User: The target is an S1 RNA-binding domain-containing protein from bacteria.

Target sequence: MISKVTWNELKNILKKGSLIEGVIKKHEAYGVFVDIGYNFEGLIQITDFKDSGVMTPNEYPAIGEKVEAVVLGFKENNQQIWLGVKNSQIRAAKNNL

Starting binder: SEETPEQLARKISDAVTNPNEEPAVYYGLIDKLEKAVDKADVSEKLKQEFREFIKDLRKFVAQ

This is the structural model for those sequences.
């Protein structure tokens, strides 16, 4: 079920540093889009997968795969949620409970 | 000092996802990234990862 919210409402729901679940929706050269359950998309950029090195597209999680990701911020120009899945980011988000 | 390959890759990813960005900007950043990778004191494996990224980006932006 997709929850419809305004951009400002979503930014109040999804706090920076929060851990959320999503589903891989689309692969691009620069990252993957994630269905986060709202009418705005998440984006994991190719540089936000590994603590060292760069992800290659052949290593992306499969379309339809569930992922756990950290809210890194908000891309205002595109109204997209900036996400990360680096182990260090996940670990830090879990330690803030 | 000069931007690292990782810093440039992030700038490119930000630029190509911005609908208001001019193509000349991300073409220029891709060229910078290629030069930075050539000069980087990093493993050949990591250079190959960045070169595959550049190849895929050039294909994507040429559409």
């Amino acid at each position: 079920m997709i929850s419809k919210v305004t951009w400002n409402e979503l930014k109040n729901i999804l706090k920076k540093g929060s851990l959320i679940e999503g589903v891989i929706k689309k692969h691009e050269a620069y990252g993957v889009f994630v269905d986060i359950g709202y009418n705005f998309e998440g984006l994991i950029q190719i540089t936000d997968f590994k603590d060292s090195g760069v992800m290659t597209p052949n290593e992306y999680p499969a379309i339809g795969e569930k992922v756990e990701a950290v809210v890194l911020g908000f891309k205002e120009n595109n109204q997209q949620i900036w996400l990360g899945v680096k182990n260090s980011q996940i670990r830090a988000a879990k330690n803030n409970l | 000092s000069e931007e690292t390959p990782e810093q440039l890759a992030r700038k490119i990813s930000d630029a190509v996802t911005n609908p208001n960005e001019e193509p000349a900007v991300y073409y220029g950043l891709i060229d910078k990234l290629e030069k930075a990778v050539d000069k980087a004191d990093v493993s050949e494996k990591l250079k190959q990862e960045f070169r595959e990224f550049i190849k895929d980006l050039r294909k994507f932006v040429a559409q």

Every structure and binding outcome discussed here is computed rather than measured. What does p.Ser13Ile do in the binder's first helix?

Advisor: Predicted affinity increases, and this mutant becomes the baseline. The starting binder cannot be placed reliably on the target, whereas Ile13 settles against target Tyr30 and Gln45. Replacing a small polar side chain with a branched hydrocarbon probably gives the helix a hydrophobic anchor.

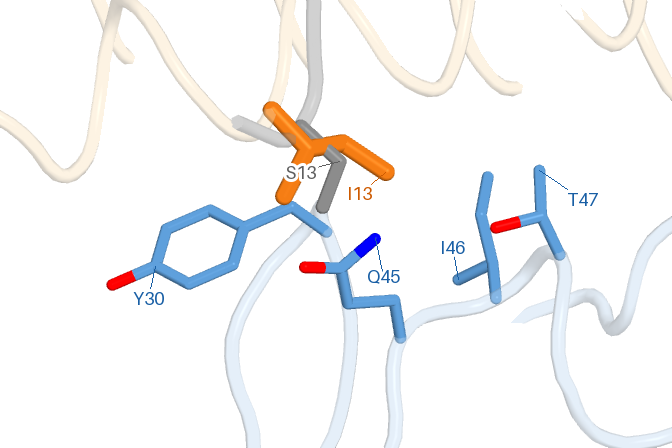
The p.Ser13Ile edit, with the old side chain gray, the new one orange, and target Tyr30, Gln45, Ile46 and Thr47 blue. Each close-up shows one of several predicted models, with close polar atoms joined by dashes; the discussion ignores those that don't recur across predictions.

User: What about p.Ala9Leu, one turn earlier?

Advisor: Computed binding goes down sharply. Ala9 only grazes target Thr47, and with leucine the binder has no dependable placement. There may be too little room here for a larger side chain, so alanine stays.

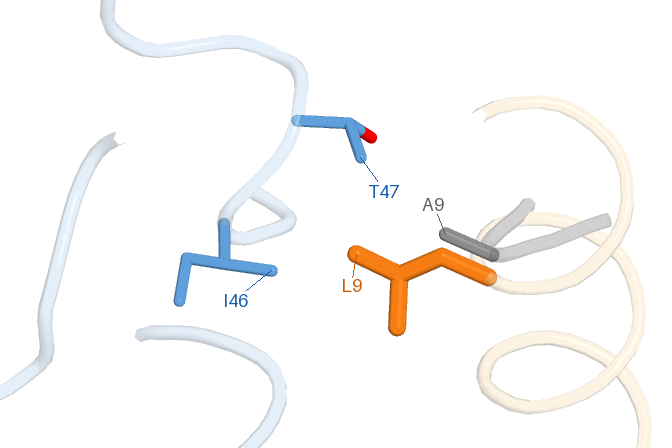
The p.Ala9Leu edit beside target Ile46 and Thr47.

User: How does p.Phe53Tyr fare in the third helix?

Advisor: It comes out behind in the prediction. Phe53 rests against target Tyr30 and Ile46, but the tyrosine mutant has no well-defined binding mode. Its added hydroxyl may crowd this patch or become buried without a hydrogen-bond partner.

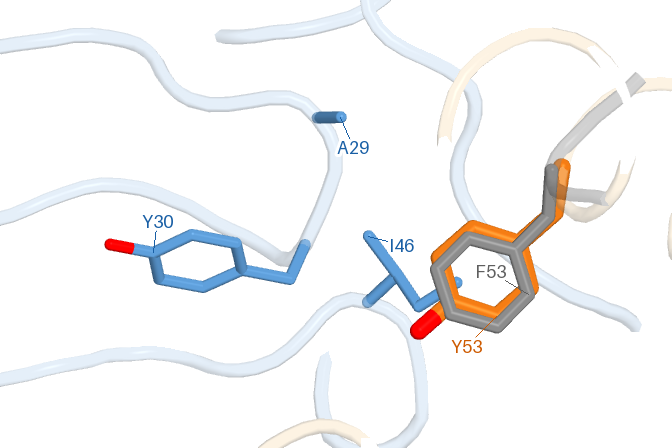
The p.Phe53Tyr edit with target Ala29, Tyr30 and Ile46.

User: And p.Glu49Leu, in the same helix?

Advisor: This edit is computed to be unfavorable. Glu49 forms a salt bridge with target Lys50, hydrogen-bonds to the backbone of target Val54, and lies against both Val54 and Thr56. Leucine keeps only the packing with Val54, which suggests that a nonpolar contact cannot replace the carboxylate's interactions.

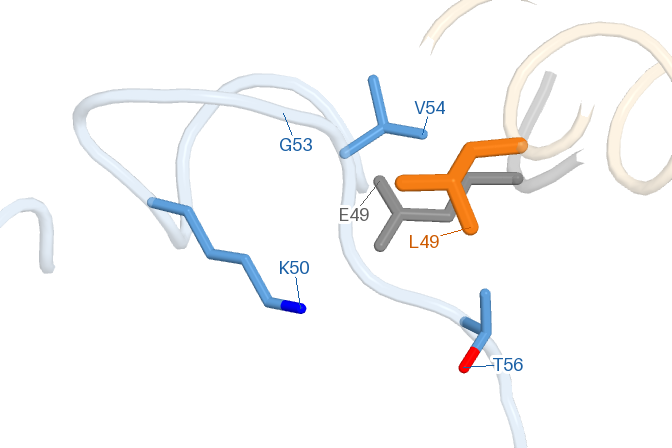
The p.Glu49Leu edit near target Lys50, Gly53, Val54 and Thr56.

User: What happens with p.Asp56Tyr, further along that helix?

Advisor: Predicted affinity is essentially unchanged, so Asp56 stays. Aspartate just brushes target Ala29 and Pro57, while tyrosine sits against both. Binder Ile13 gains contacts with target Ile46 and Thr47, but binder Glu6 and Arg10 lose their packing with Thr47. Binder Asp14 also trades its salt bridge to target Lys75 for a hydrogen bond to target Gln45. The gains and losses may cancel.

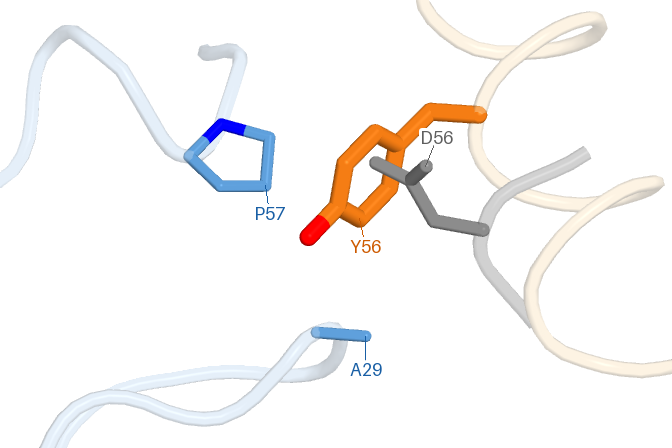
The p.Asp56Tyr edit beside target Ala29 and Pro57.

User: What does p.Leu46Glu do, near the start of the third helix?

Advisor: Computed binding goes up substantially, making this mutant the new baseline, with Ile13 retained. Leucine touches target Gly53; glutamate keeps that contact and adds a hydrogen bond to the glycine's backbone. A polar side chain may suit this loop better, although this comparison alone does not show that the hydrogen bond is responsible.

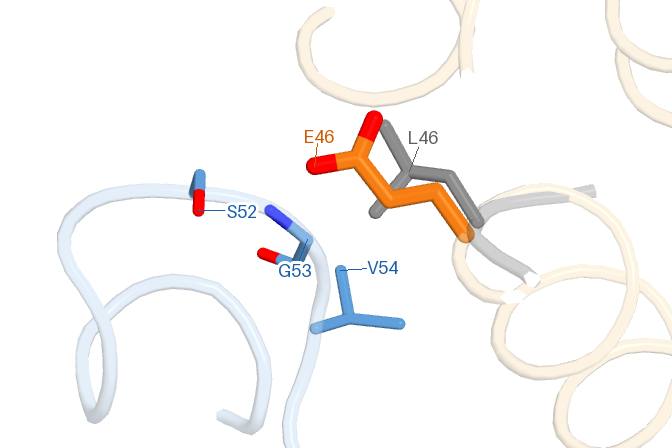
The p.Leu46Glu edit with target Ser52, Gly53 and Val54.

User: How about p.Phe50Leu, one turn along?

Advisor: It is predicted to be very harmful. Both side chains contact target Val54, but the mutant loses the hydrogen bond from binder Glu46 to target Gly53. The larger ring may support the helix against this loop, though the contacts do not clearly explain so large a drop.

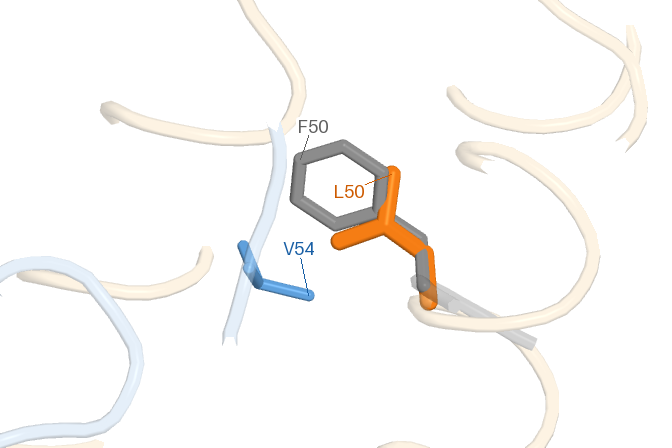
The p.Phe50Leu edit beside target Val54.

User: Back at binder position 46, what does p.Glu46Val do?

Advisor: It comes out level in the prediction, and the baseline keeps Glu46. Valine still touches target Gly53 but cannot make the side-chain hydrogen bond, so that bond appears dispensable. The earlier gain may owe more to removing leucine, whose shape could fit poorly here.

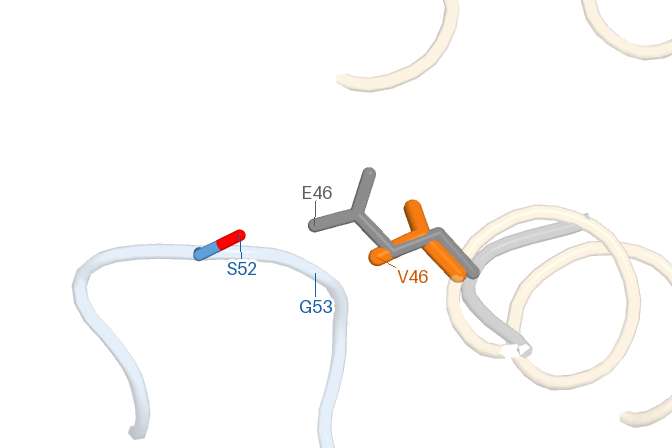
The p.Glu46Val edit near target Ser52 and Gly53.

User: What about p.Leu57Ile, later in the third helix?

Advisor: The edit is computed to be favorable, and it joins Ile13 and Glu46 in the baseline. Leu57 has no consistent contact with the target, and isoleucine only just reaches target Ala29. So light a touch explains little; branching nearer the backbone might improve how the binder's own helices fit together.

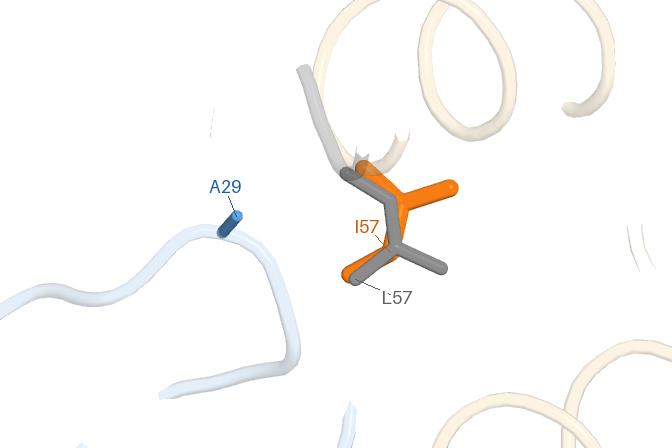
The p.Leu57Ile edit beside target Ala29.

User: What follows from the charge reversal p.Glu6Arg in the first helix?

Advisor: Predicted affinity decreases greatly. Glu6 lies against target Thr47 and forms a salt bridge with target Lys86. With arginine, the binder docks differently, and Arg6 pairs with target Glu28 while sitting near the positive target Lys26. Losing the attraction to Lys86 plausibly undermines the original arrangement.

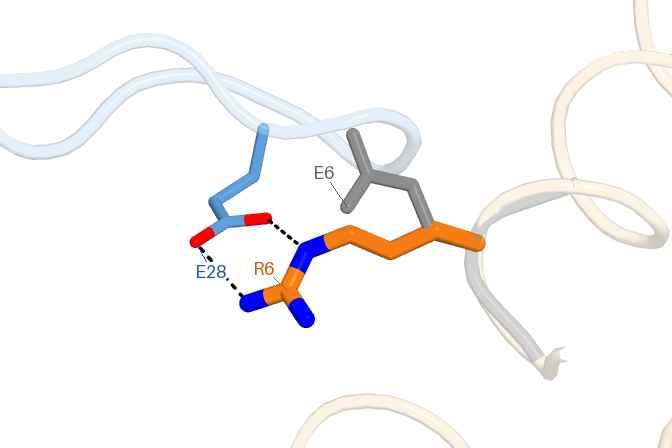
The p.Glu6Arg edit near target Glu28, with the old binder superimposed on the new pose.

User: And an aromatic residue at binder position 46, p.Glu46Tyr?

Advisor: This mutant comes out behind in the prediction. In the current baseline, Glu46 nestles against target Ser52 and Gly53. Tyrosine keeps only the Gly53 contact, and binder Glu6 loses its packing with target Thr47. Since glutamate and valine fare alike, while leucine and tyrosine trail glutamate, this spot seems to disfavor larger hydrophobic groups.

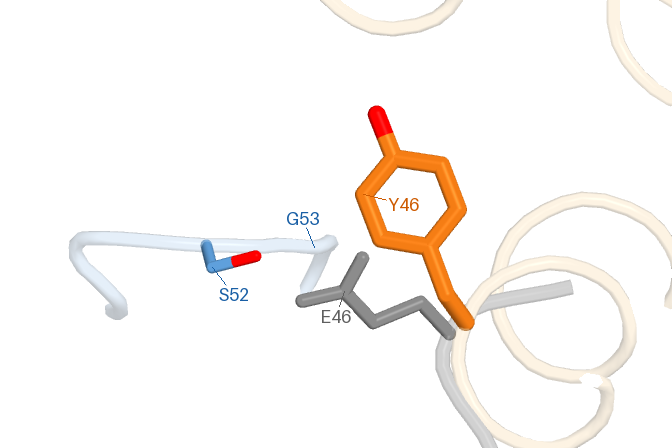
The p.Glu46Tyr edit with target Ser52 and Gly53.

User: What does p.Glu52Leu do, midway along the third helix?

Advisor: It is predicted to be harmless but brings no gain, so Glu52 remains. Either side chain leans on target Thr56, suggesting that this contact does not depend on charge.

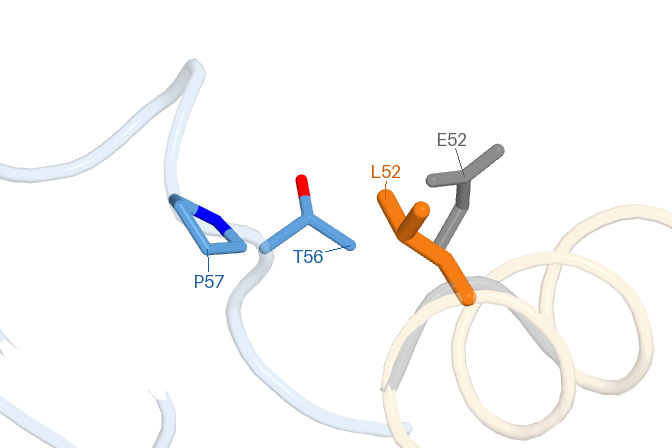
The p.Glu52Leu edit beside target Thr56 and Pro57.

User: How does p.Phe60Val fare, near the binder's C-terminus?

Advisor: Computed binding holds about steady, and the edit is not kept. Phe60 covers target Ala29 and Tyr30, whereas valine merely skims Ala29. Meanwhile, binder Val16 and Phe53 pick up contacts with target Tyr30, and binder Asn18 meets target Asn77. These may make up for the missing ring.

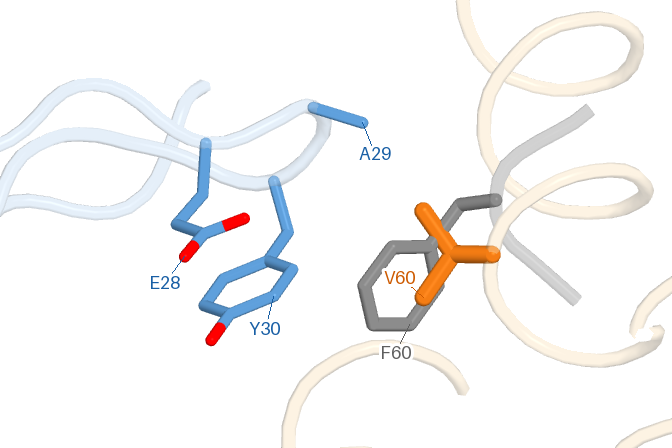
The p.Phe60Val edit with target Glu28, Ala29 and Tyr30.

User: What about p.Thr17Met, at the end of the first helix?

Advisor: It is computed to be neutral, so Thr17 stays. Threonine contacts target Tyr30. Methionine does too, while also reaching target Leu43 and hydrogen-bonding through its backbone to target Asn78. The cost of ordering a long, flexible side chain may offset those additions.

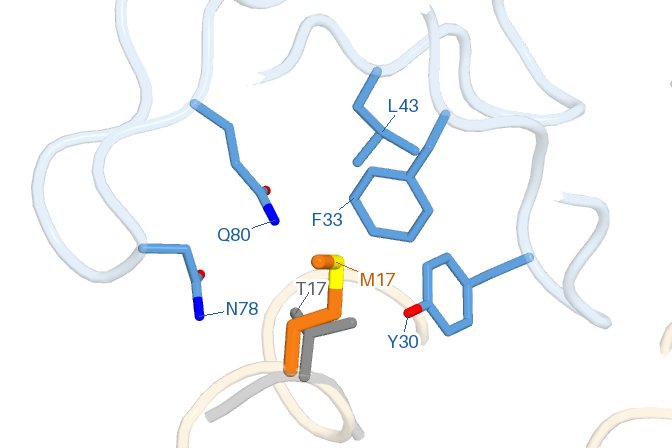
The p.Thr17Met edit among target Tyr30, Phe33, Leu43, Asn78 and Gln80.

User: What happens with p.Ile13Leu, an exchange of isomers in that helix?

Advisor: The mutant falls far behind in the prediction. Leucine retains isoleucine's contacts with target Tyr30 and Gln45 and adds target Thr47. However, packing is lost between binder Glu6 and target Thr47, and between binder Glu49 and target Val54. The different branching may shift how both helices sit, implying that shape matters here as well as hydrophobicity.

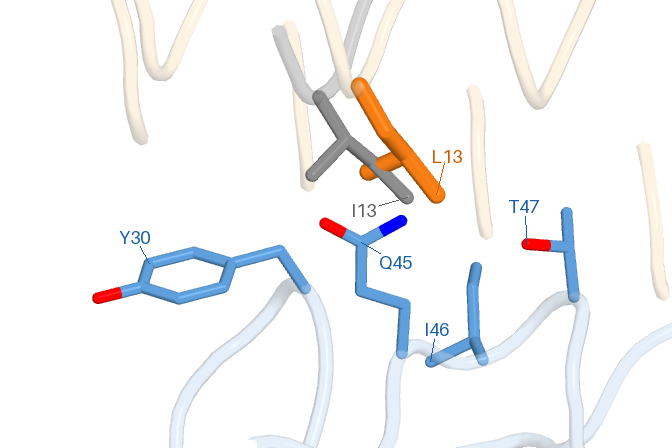
The p.Ile13Leu edit with target Tyr30, Gln45, Ile46 and Thr47.

User: And p.Phe60Lys in the third helix?

Advisor: Predicted affinity hardly moves, leaving the baseline as it is. Lysine gives up phenylalanine's contact with target Ala29, keeps target Tyr30, and forms a salt bridge with target Glu28. Binder Asn18 and Phe53 gain contacts with target Asn77 and Tyr30, respectively, and binder Glu46 hydrogen-bonds to target Ser52. This position appears to accept quite different chemistries.

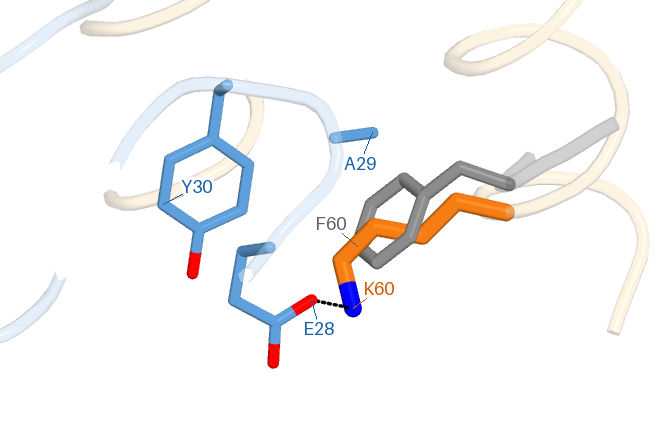
The p.Phe60Lys edit near target Glu28, Ala29 and Tyr30.

User: Which design ranks highest overall?

Advisor: The baseline carrying p.Ser13Ile, p.Leu46Glu and p.Leu57Ile, which comes out far ahead of the start in the prediction and has a confidently modelled interface.

Final binder: SEETPEQLARKIIDAVTNPNEEPAVYYGLIDKLEKAVDKADVSEKEKQEFREFIKDIRKFVAQ

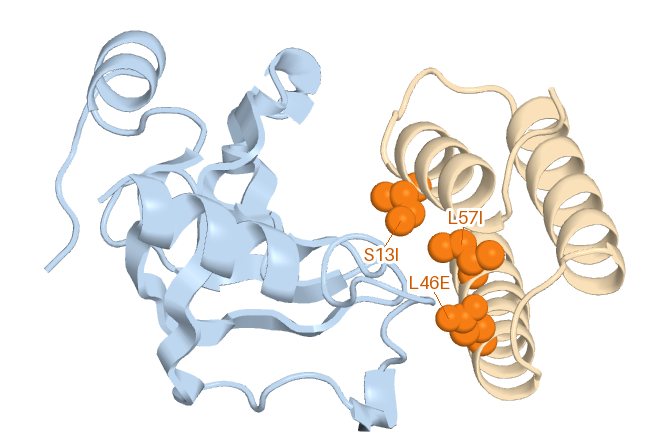
The whole final complex, with the target pale blue, the binder pale orange, and side chains that differ from the start as orange spheres.

User: What does this target want from a binder?

Advisor: The predictions favor closely fitting nonpolar side chains on the binder's first and third helices: Ile13 against target Tyr30 and Gln45, Phe53 against target Ile46, and Phe50 against target Val54. They also prefer a small alanine at binder position 9 and isoleucine over leucine at 57.

Around these, they favor acidic residues facing target lysines, with binder Glu6 at Lys86 and binder Glu49 at Lys50. Binder Arg10 and Asp14 pair with target Asp48 and Lys75, though no mutant tests them. Glutamate or valine suits binder position 46, while positions 17, 52, 56 and 60 tolerate the replacements tried without benefiting.

On the binder, the predictions argue against leucine at 9, 13, 46, 49 or 50, tyrosine at 46 or 53, and arginine at 6. They favor matching shape and charge over simply adding contacts.